Q: What surface does this 76-residue minibinder cover on its target, a TetR family regulatory protein from Amycolatopsis?

Target: MSLPSSGPPARSRSRVASGLPAVTPDGIVDAAMRLTAERGLENWTLRQLASAVDAYPAVIYHHVGDREAVVRAVAERVLAQLPTPDPALGWREWFAELLGGMRTVLRRYPGSARRLALFGPGLKGSDRFITAGTALLTDAGFGEEALMAYNSLLCTASQFVSMEDDRNPVDAEEYYAKLYHYAINRTLDGMAHRLGEILAE

Starting binder: SDDDEENHKKIIKFLKKHASKAFNEKGITNLKDAAPYVLKAIEESSDSNPALGKVSYFDFFQILMEAFKKYRERKK

Here is the predicted structure of the unmutated complex.
């Protein structure tokens, strides 16, 4: 008979005897990233996460914290994956590259666009985009309008991705990509027009 | 919730304090330099003030721009 023998009680044998890696904060967040890619950021539970790392929820609390702490860590990992455009680019090309790559990243982790907008400046790593983007806009001639322009553009981008997350379009993904890029480019067109007005003043 | 509203009040107070400090105490004269100053204050205070984890872009930019407007008005 080649059937496997009975094992020890499930949780007591699983980590060391099975060759599974020790549970770490990074391993928990990695699992949460995979659950987010599969189900969306708002659609998994701490129990599902604990099961995914073959542990009890108390282990999650010990290493990372409550669900919101895990969500914050996921948001930081997603933020770290966003493109870092060449700072030598002009302001329009810089934002086009950032926002062009941003949709691709955010769509891999449905629901993260909304959380990134909500966490904003309080999220570890966000300062590099705010500082670089507003400096480029300021130096291009937007001056005092730079922060308003930055906020307007990023809000537009995140809202379109968040709407796409909510709709989860199976048969229309190409349309939603075109819609996003249309919206971004028309916003950039409007900013370029406004810059022309400012510089002619 | 009541906790969310209380946390929001703490965030607004924090942002107003540090935006004001940037323009009135640190010699910062433009929004480009004020933004990273306040962002650094958020980062440095996040461990002792967990509410700052929920700072929104809307509040951040709105309060910073209002502080700048007040600064300019005083310089006249």
């Amino acid at each position: 008979m080649s059937l496997p023998s009975s094992g020890p009680p499930a949780r007591s044998r699983s980590r060391v005897a099975s060759g599974l890696p020790a549970v770490t904060p990074d391993g928990i967040v990695d699992a949460a990233m995979r659950l987010t890619a599969e189900r969306g950021l708002e659609n998994w539970t701490l129990r599902q996460l604990a099961s995914a790392v073959d542990a009890y929820p108390a282990v999650i609390y010990h290493h990372v914290g409550d669900r919101e702490a895990v969500v914050r860590a996921v948001a930081e990992r997603v933020l770290a994956q966003l493109p870092t455009p060449d700072p030598a680019l002009g302001w329009r090309e810089w934002f086009a590259e950032l926002l062009g790559g941003m949709r691709t990243v955010l769509r891999r982790y449905p629901g993260s666009a909304r959380r990134l907008a909500l966490f904003g400046p309080g999220l570890k790593g966000s300062d590099r985009f705010i500082t670089a983007g507003t400096a480029l806009l300021t130096d291009a001639g937007f001056g005092e309008e730079a922060l308003m322009a930055y906020n307007s553009l990023l809000c537009t981008a995140s809202q379109f991705v968040s709407m796409e997350d909510d709709r989860n379009p199976v048969d229309a993904e190409e349309y939603y990509a075109k819609l996003y890029h249309y919206a971004i480019n028309r916003t950039l067109d409007g900013m370029a027009h406004r810059l022309g007005e400012i510089l002619a003043e | 919730s009541d906790d969310d509203e209380e946390n929001h009040k703490k965030i607004i107070k924090f942002l107003k304090k540090h935006a004001s400090k940037a323009f009135n105490e640190k010699g910062i004269t433009n929004l480009k330099d004020a933004a990273p100053y306040v962002l650094k204050a958020i980062e440095e205070s996040s461990d002792s003030n967990p509410a700052l984890g929920k700072v929104s872009y809307f509040d951040f930019f709105q309060i910073l721009m209002e502080a700048f407007k007040k600064y300019r008005e005083r310089k006249k």

A: A mostly helical patch, where the target's nonpolar Pro121, Ile130 and Leu147 lie alongside its acidic Asp139 and Glu144. The binder meets it mainly with helices 2 and 4. All structures and binding effects here are computed, not measured.

Q: Call the best design so far the parent. Does Leu31Arg/Gly53Glu/Lys54Leu/Tyr57Phe reduce its binding?

A: Yes, predicted binding falls. In the parent, Leu31 rests against target Glu144 and Leu147, Gly53's backbone hydrogen-bonds to target Arg72, and Tyr57 lies over the target's Pro121 region. The candidate cannot be placed reliably on the target, and no single swap can be blamed.

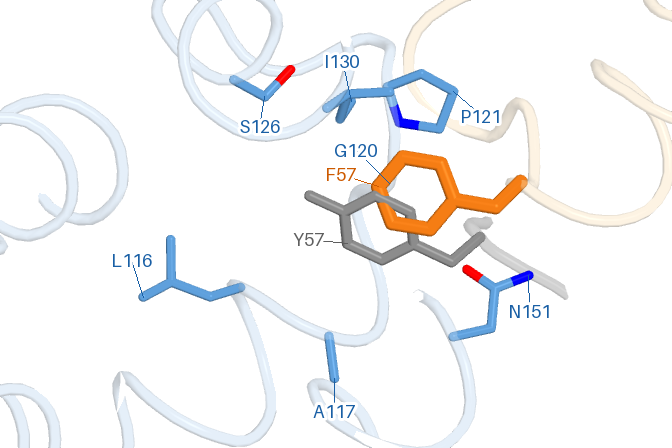
Tyr57Phe is shown near target Ala117, Pro121 and Ile130, with the old side chain gray, the new one orange and target residues blue. Dashes in these pictures mark polar contacts in a single prediction; only those that persist from model to model count as bonds in the text.

Q: Does Phe60His give better affinity than the parent has?

A: No, poorer predicted affinity. Phe60, in binder helix 4, sits against target Pro121, while the histidine version has no dependable bound arrangement. A more polar ring probably suits that nonpolar spot less well.

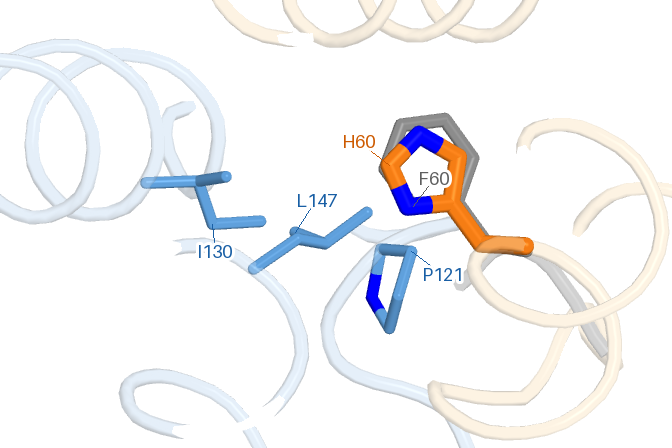
Phe60His is shown with target Pro121, Ile130 and Leu147.

Q: Any binding benefit from Lys54Ile/Ser56Asp?

A: No predicted benefit, no harm, so the parent stays. Lys54 in helix 3 only grazes target Leu118, whereas isoleucine leans on target Phe119, which also gains a backbone hydrogen bond with binder Val55. The binder's loop position 56 stays at the fringe either way.

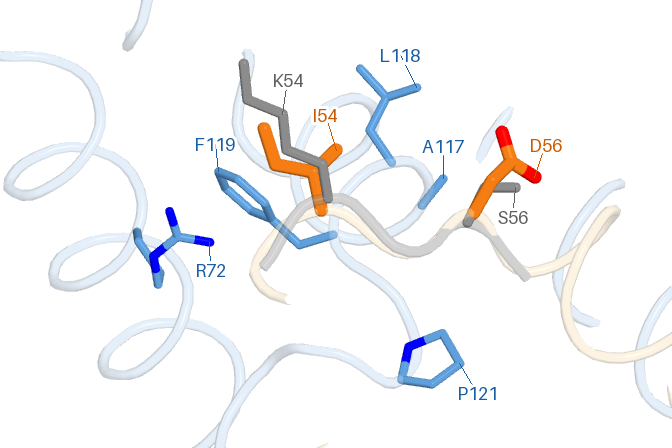
Lys54Ile/Ser56Asp is shown near target Leu118, Phe119 and Pro121.

Q: What outcome would you anticipate from Ala35Leu?

A: A predicted improvement, making this the new parent. Ala35, in helix 2, has no lasting contact with the target. Leucine reaches target Ile130, Thr131, Thr134 and Leu147, so its longer nonpolar side chain likely fills space that alanine leaves empty.

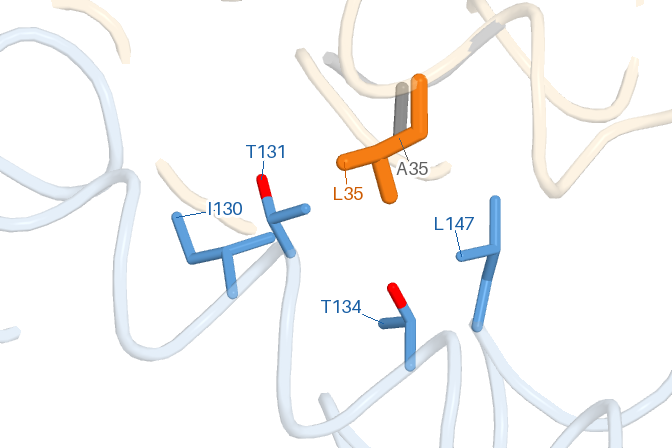
Ala35Leu is shown with target Ile130, Thr131, Thr134 and Leu147.

Q: Would you expect Leu52Met/Phe60Asn to loosen the binder's hold?

A: Yes, the modelled hold loosens greatly, leaving no trustworthy placement. The parent's Leu52, in helix 3, just brushes target Gly122, while its Phe60 meets target Pro121. As with histidine, polarity at position 60 is a plausible cause, though methionine may contribute.

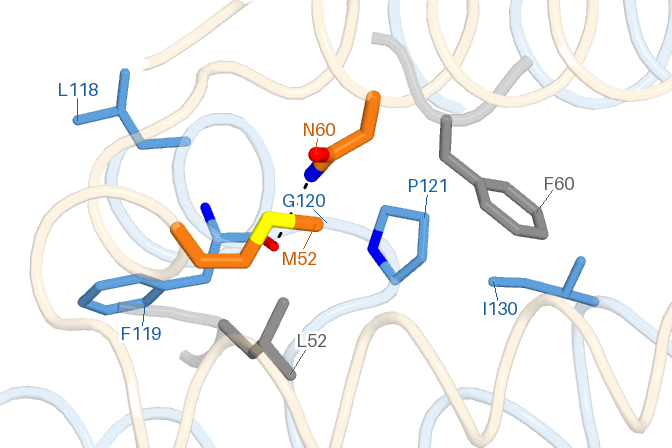
Leu52Met/Phe60Asn is shown near target Phe119, Pro121 and Ile130.

Q: Does Lys32Leu reduce binding?

A: Yes, predicted binding drops sharply. Lys32, in helix 2, lies against target Thr138 and forms a salt bridge with target Asp139. No reliable complex emerges with leucine, perhaps because it cannot supply that charge pairing.

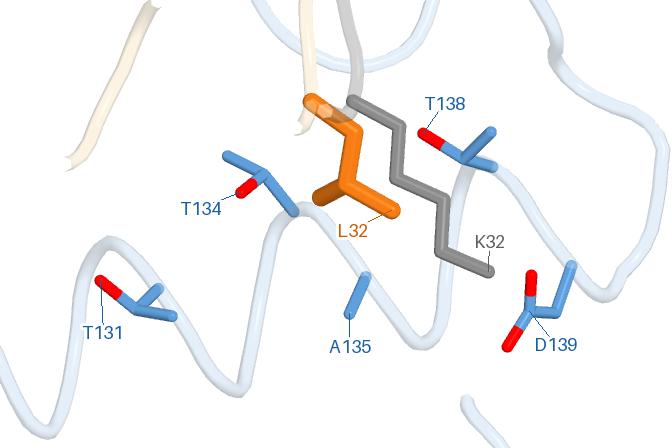
Lys32Leu is shown near target Ala135, Thr138 and Asp139.

Q: Does Leu31Phe/Leu64Asp improve on the parent's affinity?

A: No, computed affinity is about equal, and the parent is kept. Both leucines, in helices 2 and 4, touch target Leu147; phenylalanine only skims it, and aspartate finds no stable partner. Binder Lys32 loses its bridge to target Asp139 and meets target Glu144 instead, while binder Pro36 and Glu43 pick up target Thr131 and Lys124. These gains may offset the losses.

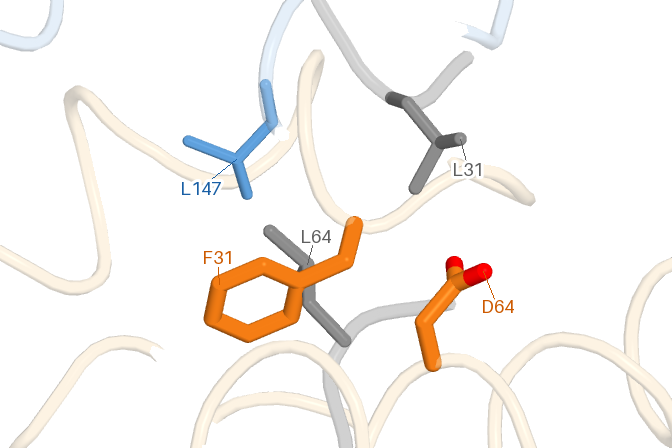
Leu31Phe/Leu64Asp is shown by target Leu147, with the old binder overlaid on the new pose.

Q: What would you anticipate for binding with Ala67Phe?

A: A predicted decline. Neither side chain at this helix 4 position steadily engages the target. Contacts shift elsewhere, with binder Leu35 leaving target Leu147 and binder Ile42 reaching target Pro121, but they do not clearly explain the result.

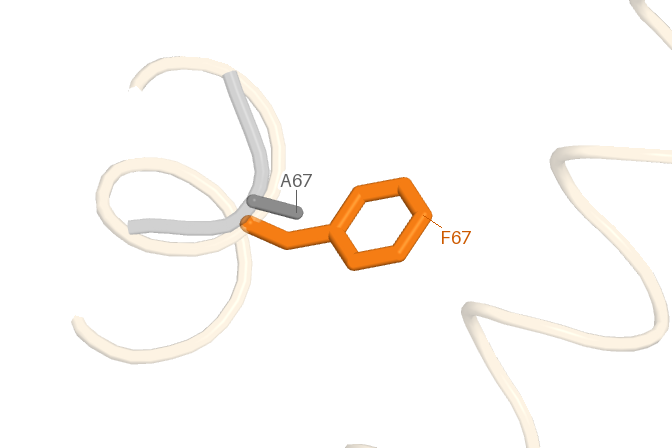
Ala67Phe is shown with no target residue close enough to draw.

Q: Would Tyr57Ser/Arg72Lys loosen the hold?

A: No, it is predicted to tighten it greatly, and this becomes the parent. In helix 4, Tyr57 spreads over target Ala117, Gly120, Pro121 and Ile130. Serine keeps the Pro121 contact, hydrogen-bonds to target Ala117's backbone and pairs backbone to backbone with target Leu118, which binder Phe58 now touches too. The binder's Lys72 preserves arginine's salt bridge to target Glu144 and also nestles against it. A closer backbone fit may help, but this candidate cannot separate the swaps.

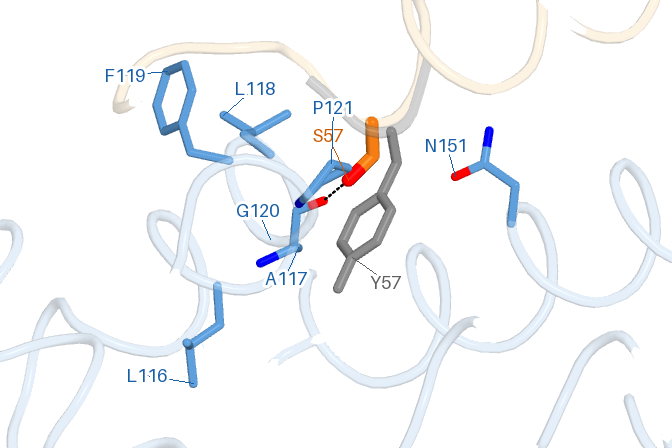
Tyr57Ser is shown near target Ala117, Leu118 and Pro121.

Q: Does Lys54Tyr/Ser57Tyr reduce binding?

A: No, predicted binding holds, and the parent is unchanged. Lys54 lies against target Glu68 and Phe119; tyrosine there keeps Phe119 and hydrogen-bonds to Glu68. Binder Tyr57 trades serine's hydrogen bond to target Ala117 for broader packing, retaining the backbone bond to target Leu118. The effects could be small or could cancel.

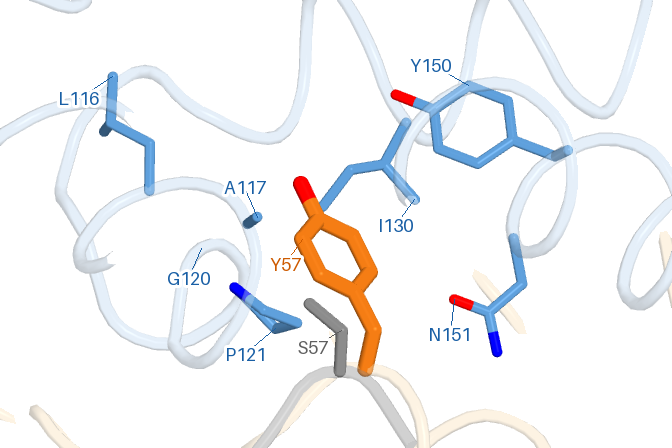
Ser57Tyr is shown near target Ala117, Pro121, Ile130 and Tyr150.

Q: Does Ser46Tyr give better affinity than the parent has?

A: Yes, better predicted affinity, so it is carried forward. Ser46, in helix 2, scarcely reaches target Arg72 and Lys124. Tyrosine settles against that arginine, a residue that often pairs well with aromatic rings. This apparently outweighs binder Leu64 losing touch with target Leu147.

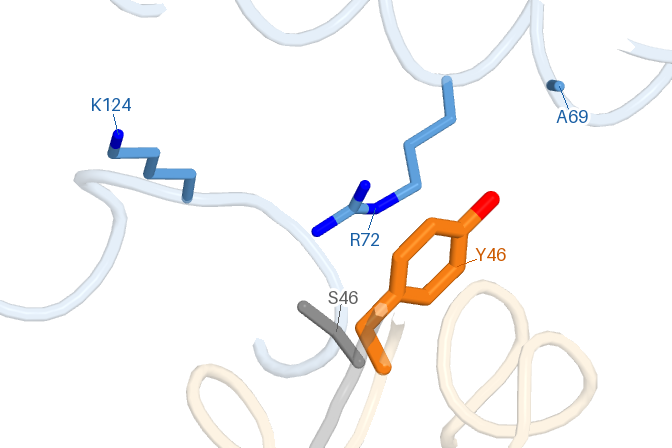
Ser46Tyr is shown with target Ala69, Arg72 and Lys124.

Q: Any benefit from Lys32Leu in this parent?

A: None. It's a large predicted liability. Leucine rests on target Thr134 and Ala135 but gives up lysine's contact with target Thr138 and salt bridge to target Asp139. Binder Leu35 and Phe58 also lose some packing. Nonpolar contact seems a poor substitute for the charge here.

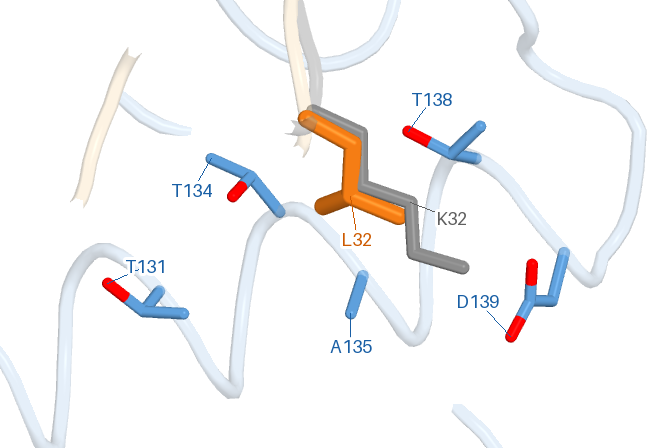
Lys32Leu is shown near target Thr134, Ala135 and Asp139.

Q: What would you anticipate from Ser57Tyr alone?

A: A decline in computed binding. Tyrosine adds packing against target Gly120 and Ile130 but forfeits serine's hydrogen bond to target Ala117, and binder Phe58 comes away from target Leu118 and Asn151. In this parent, the ring may unsettle its neighbor.

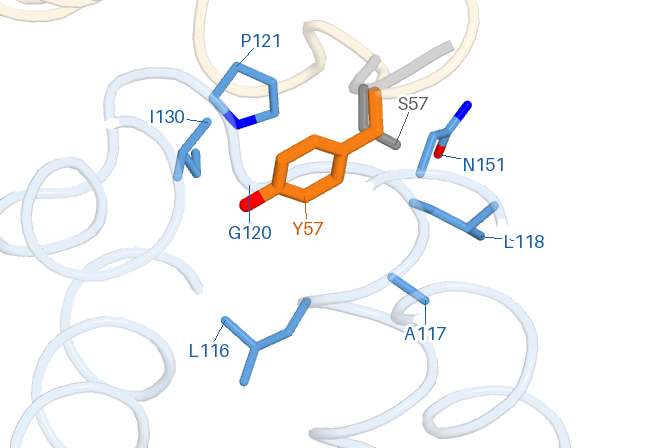
Ser57Tyr is shown near target Ala117, Leu118, Pro121 and Asn151.

Q: Would you expect Glu43Asn/Tyr46Arg to loosen the hold?

A: No, the predicted hold is essentially unchanged, so the parent stays. Glu43, in helix 2, touches target Lys124 but sits near the similarly charged target Asp127; asparagine removes that charge and most of the contact. Arginine at binder position 46 leaves target Arg72 and hydrogen-bonds to target Gly122's backbone, close to the target's positive Lys124. One repulsion may simply replace another.

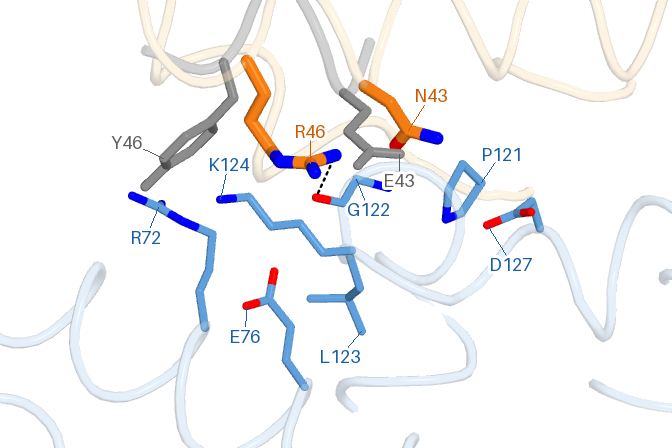
Glu43Asn/Tyr46Arg is shown near target Arg72, Gly122, Lys124 and Asp127.

Q: And does Leu35Val/Glu43Asn/Ser57Tyr/Phe60Leu weaken binding?

A: No, it increases predicted binding and becomes the parent. Of Leu35's partners, valine keeps only target Leu147. Binder Asn43 removes the like charge near target Asp127, and binder Leu60 keeps phenylalanine's contact with target Pro121. Binder Tyr57 loses serine's bond to target Ala117 but now extends to target Tyr150 and Leu154. Smaller side chains at 35 and 60 may make room for a ring that is unfavorable alone, though no swap can be credited separately.

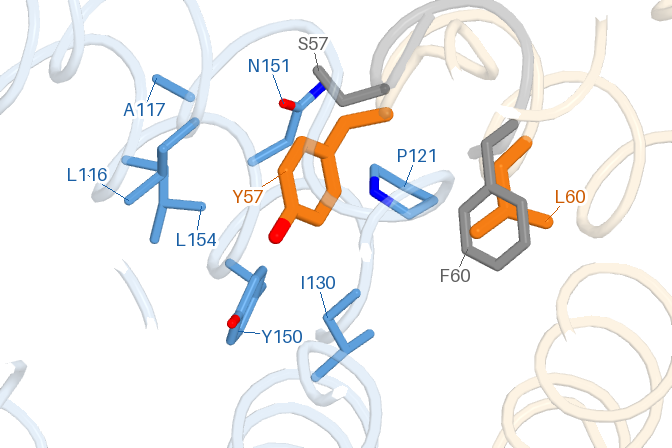
Ser57Tyr/Phe60Leu is shown near target Pro121, Ile130, Tyr150 and Leu154.

Q: Which candidate ranks best overall?

A: That one, with far better predicted binding than the start, from which it differs by Ala35Val/Glu43Asn/Ser46Tyr/Phe60Leu/Arg72Lys.

Final binder: SDDDEENHKKIIKFLKKHASKAFNEKGITNLKDAVPYVLKAINESYDSNPALGKVSYFDLFQILMEAFKKYKERKK

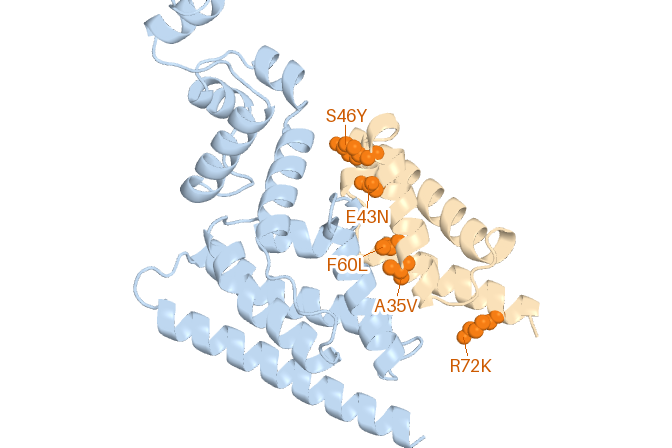
The whole final complex has the target in pale blue and the binder in pale orange, with side chains that differ from the start as orange spheres.

Q: So what does this target want from a binder?

A: The predictions favor a nonpolar center, with binder Leu39, Phe61 and phenylalanine or leucine at 60 covering target Pro121, Ile130 and Leu147. At binder position 35 they favor leucine over alanine, with valine workable in combination. Around that center, they favor binder Lys32 facing target Asp139, a positive side chain at 72 facing target Glu144, and binder Tyr46 against target Arg72.

The higher-ranked designs also bond the backbone of binder position 57 to target Leu118. Serine suits that position, while tyrosine depends on the accompanying swaps. The predictions argue against polar residues at binder position 60, leucine at 32 and phenylalanine at 67.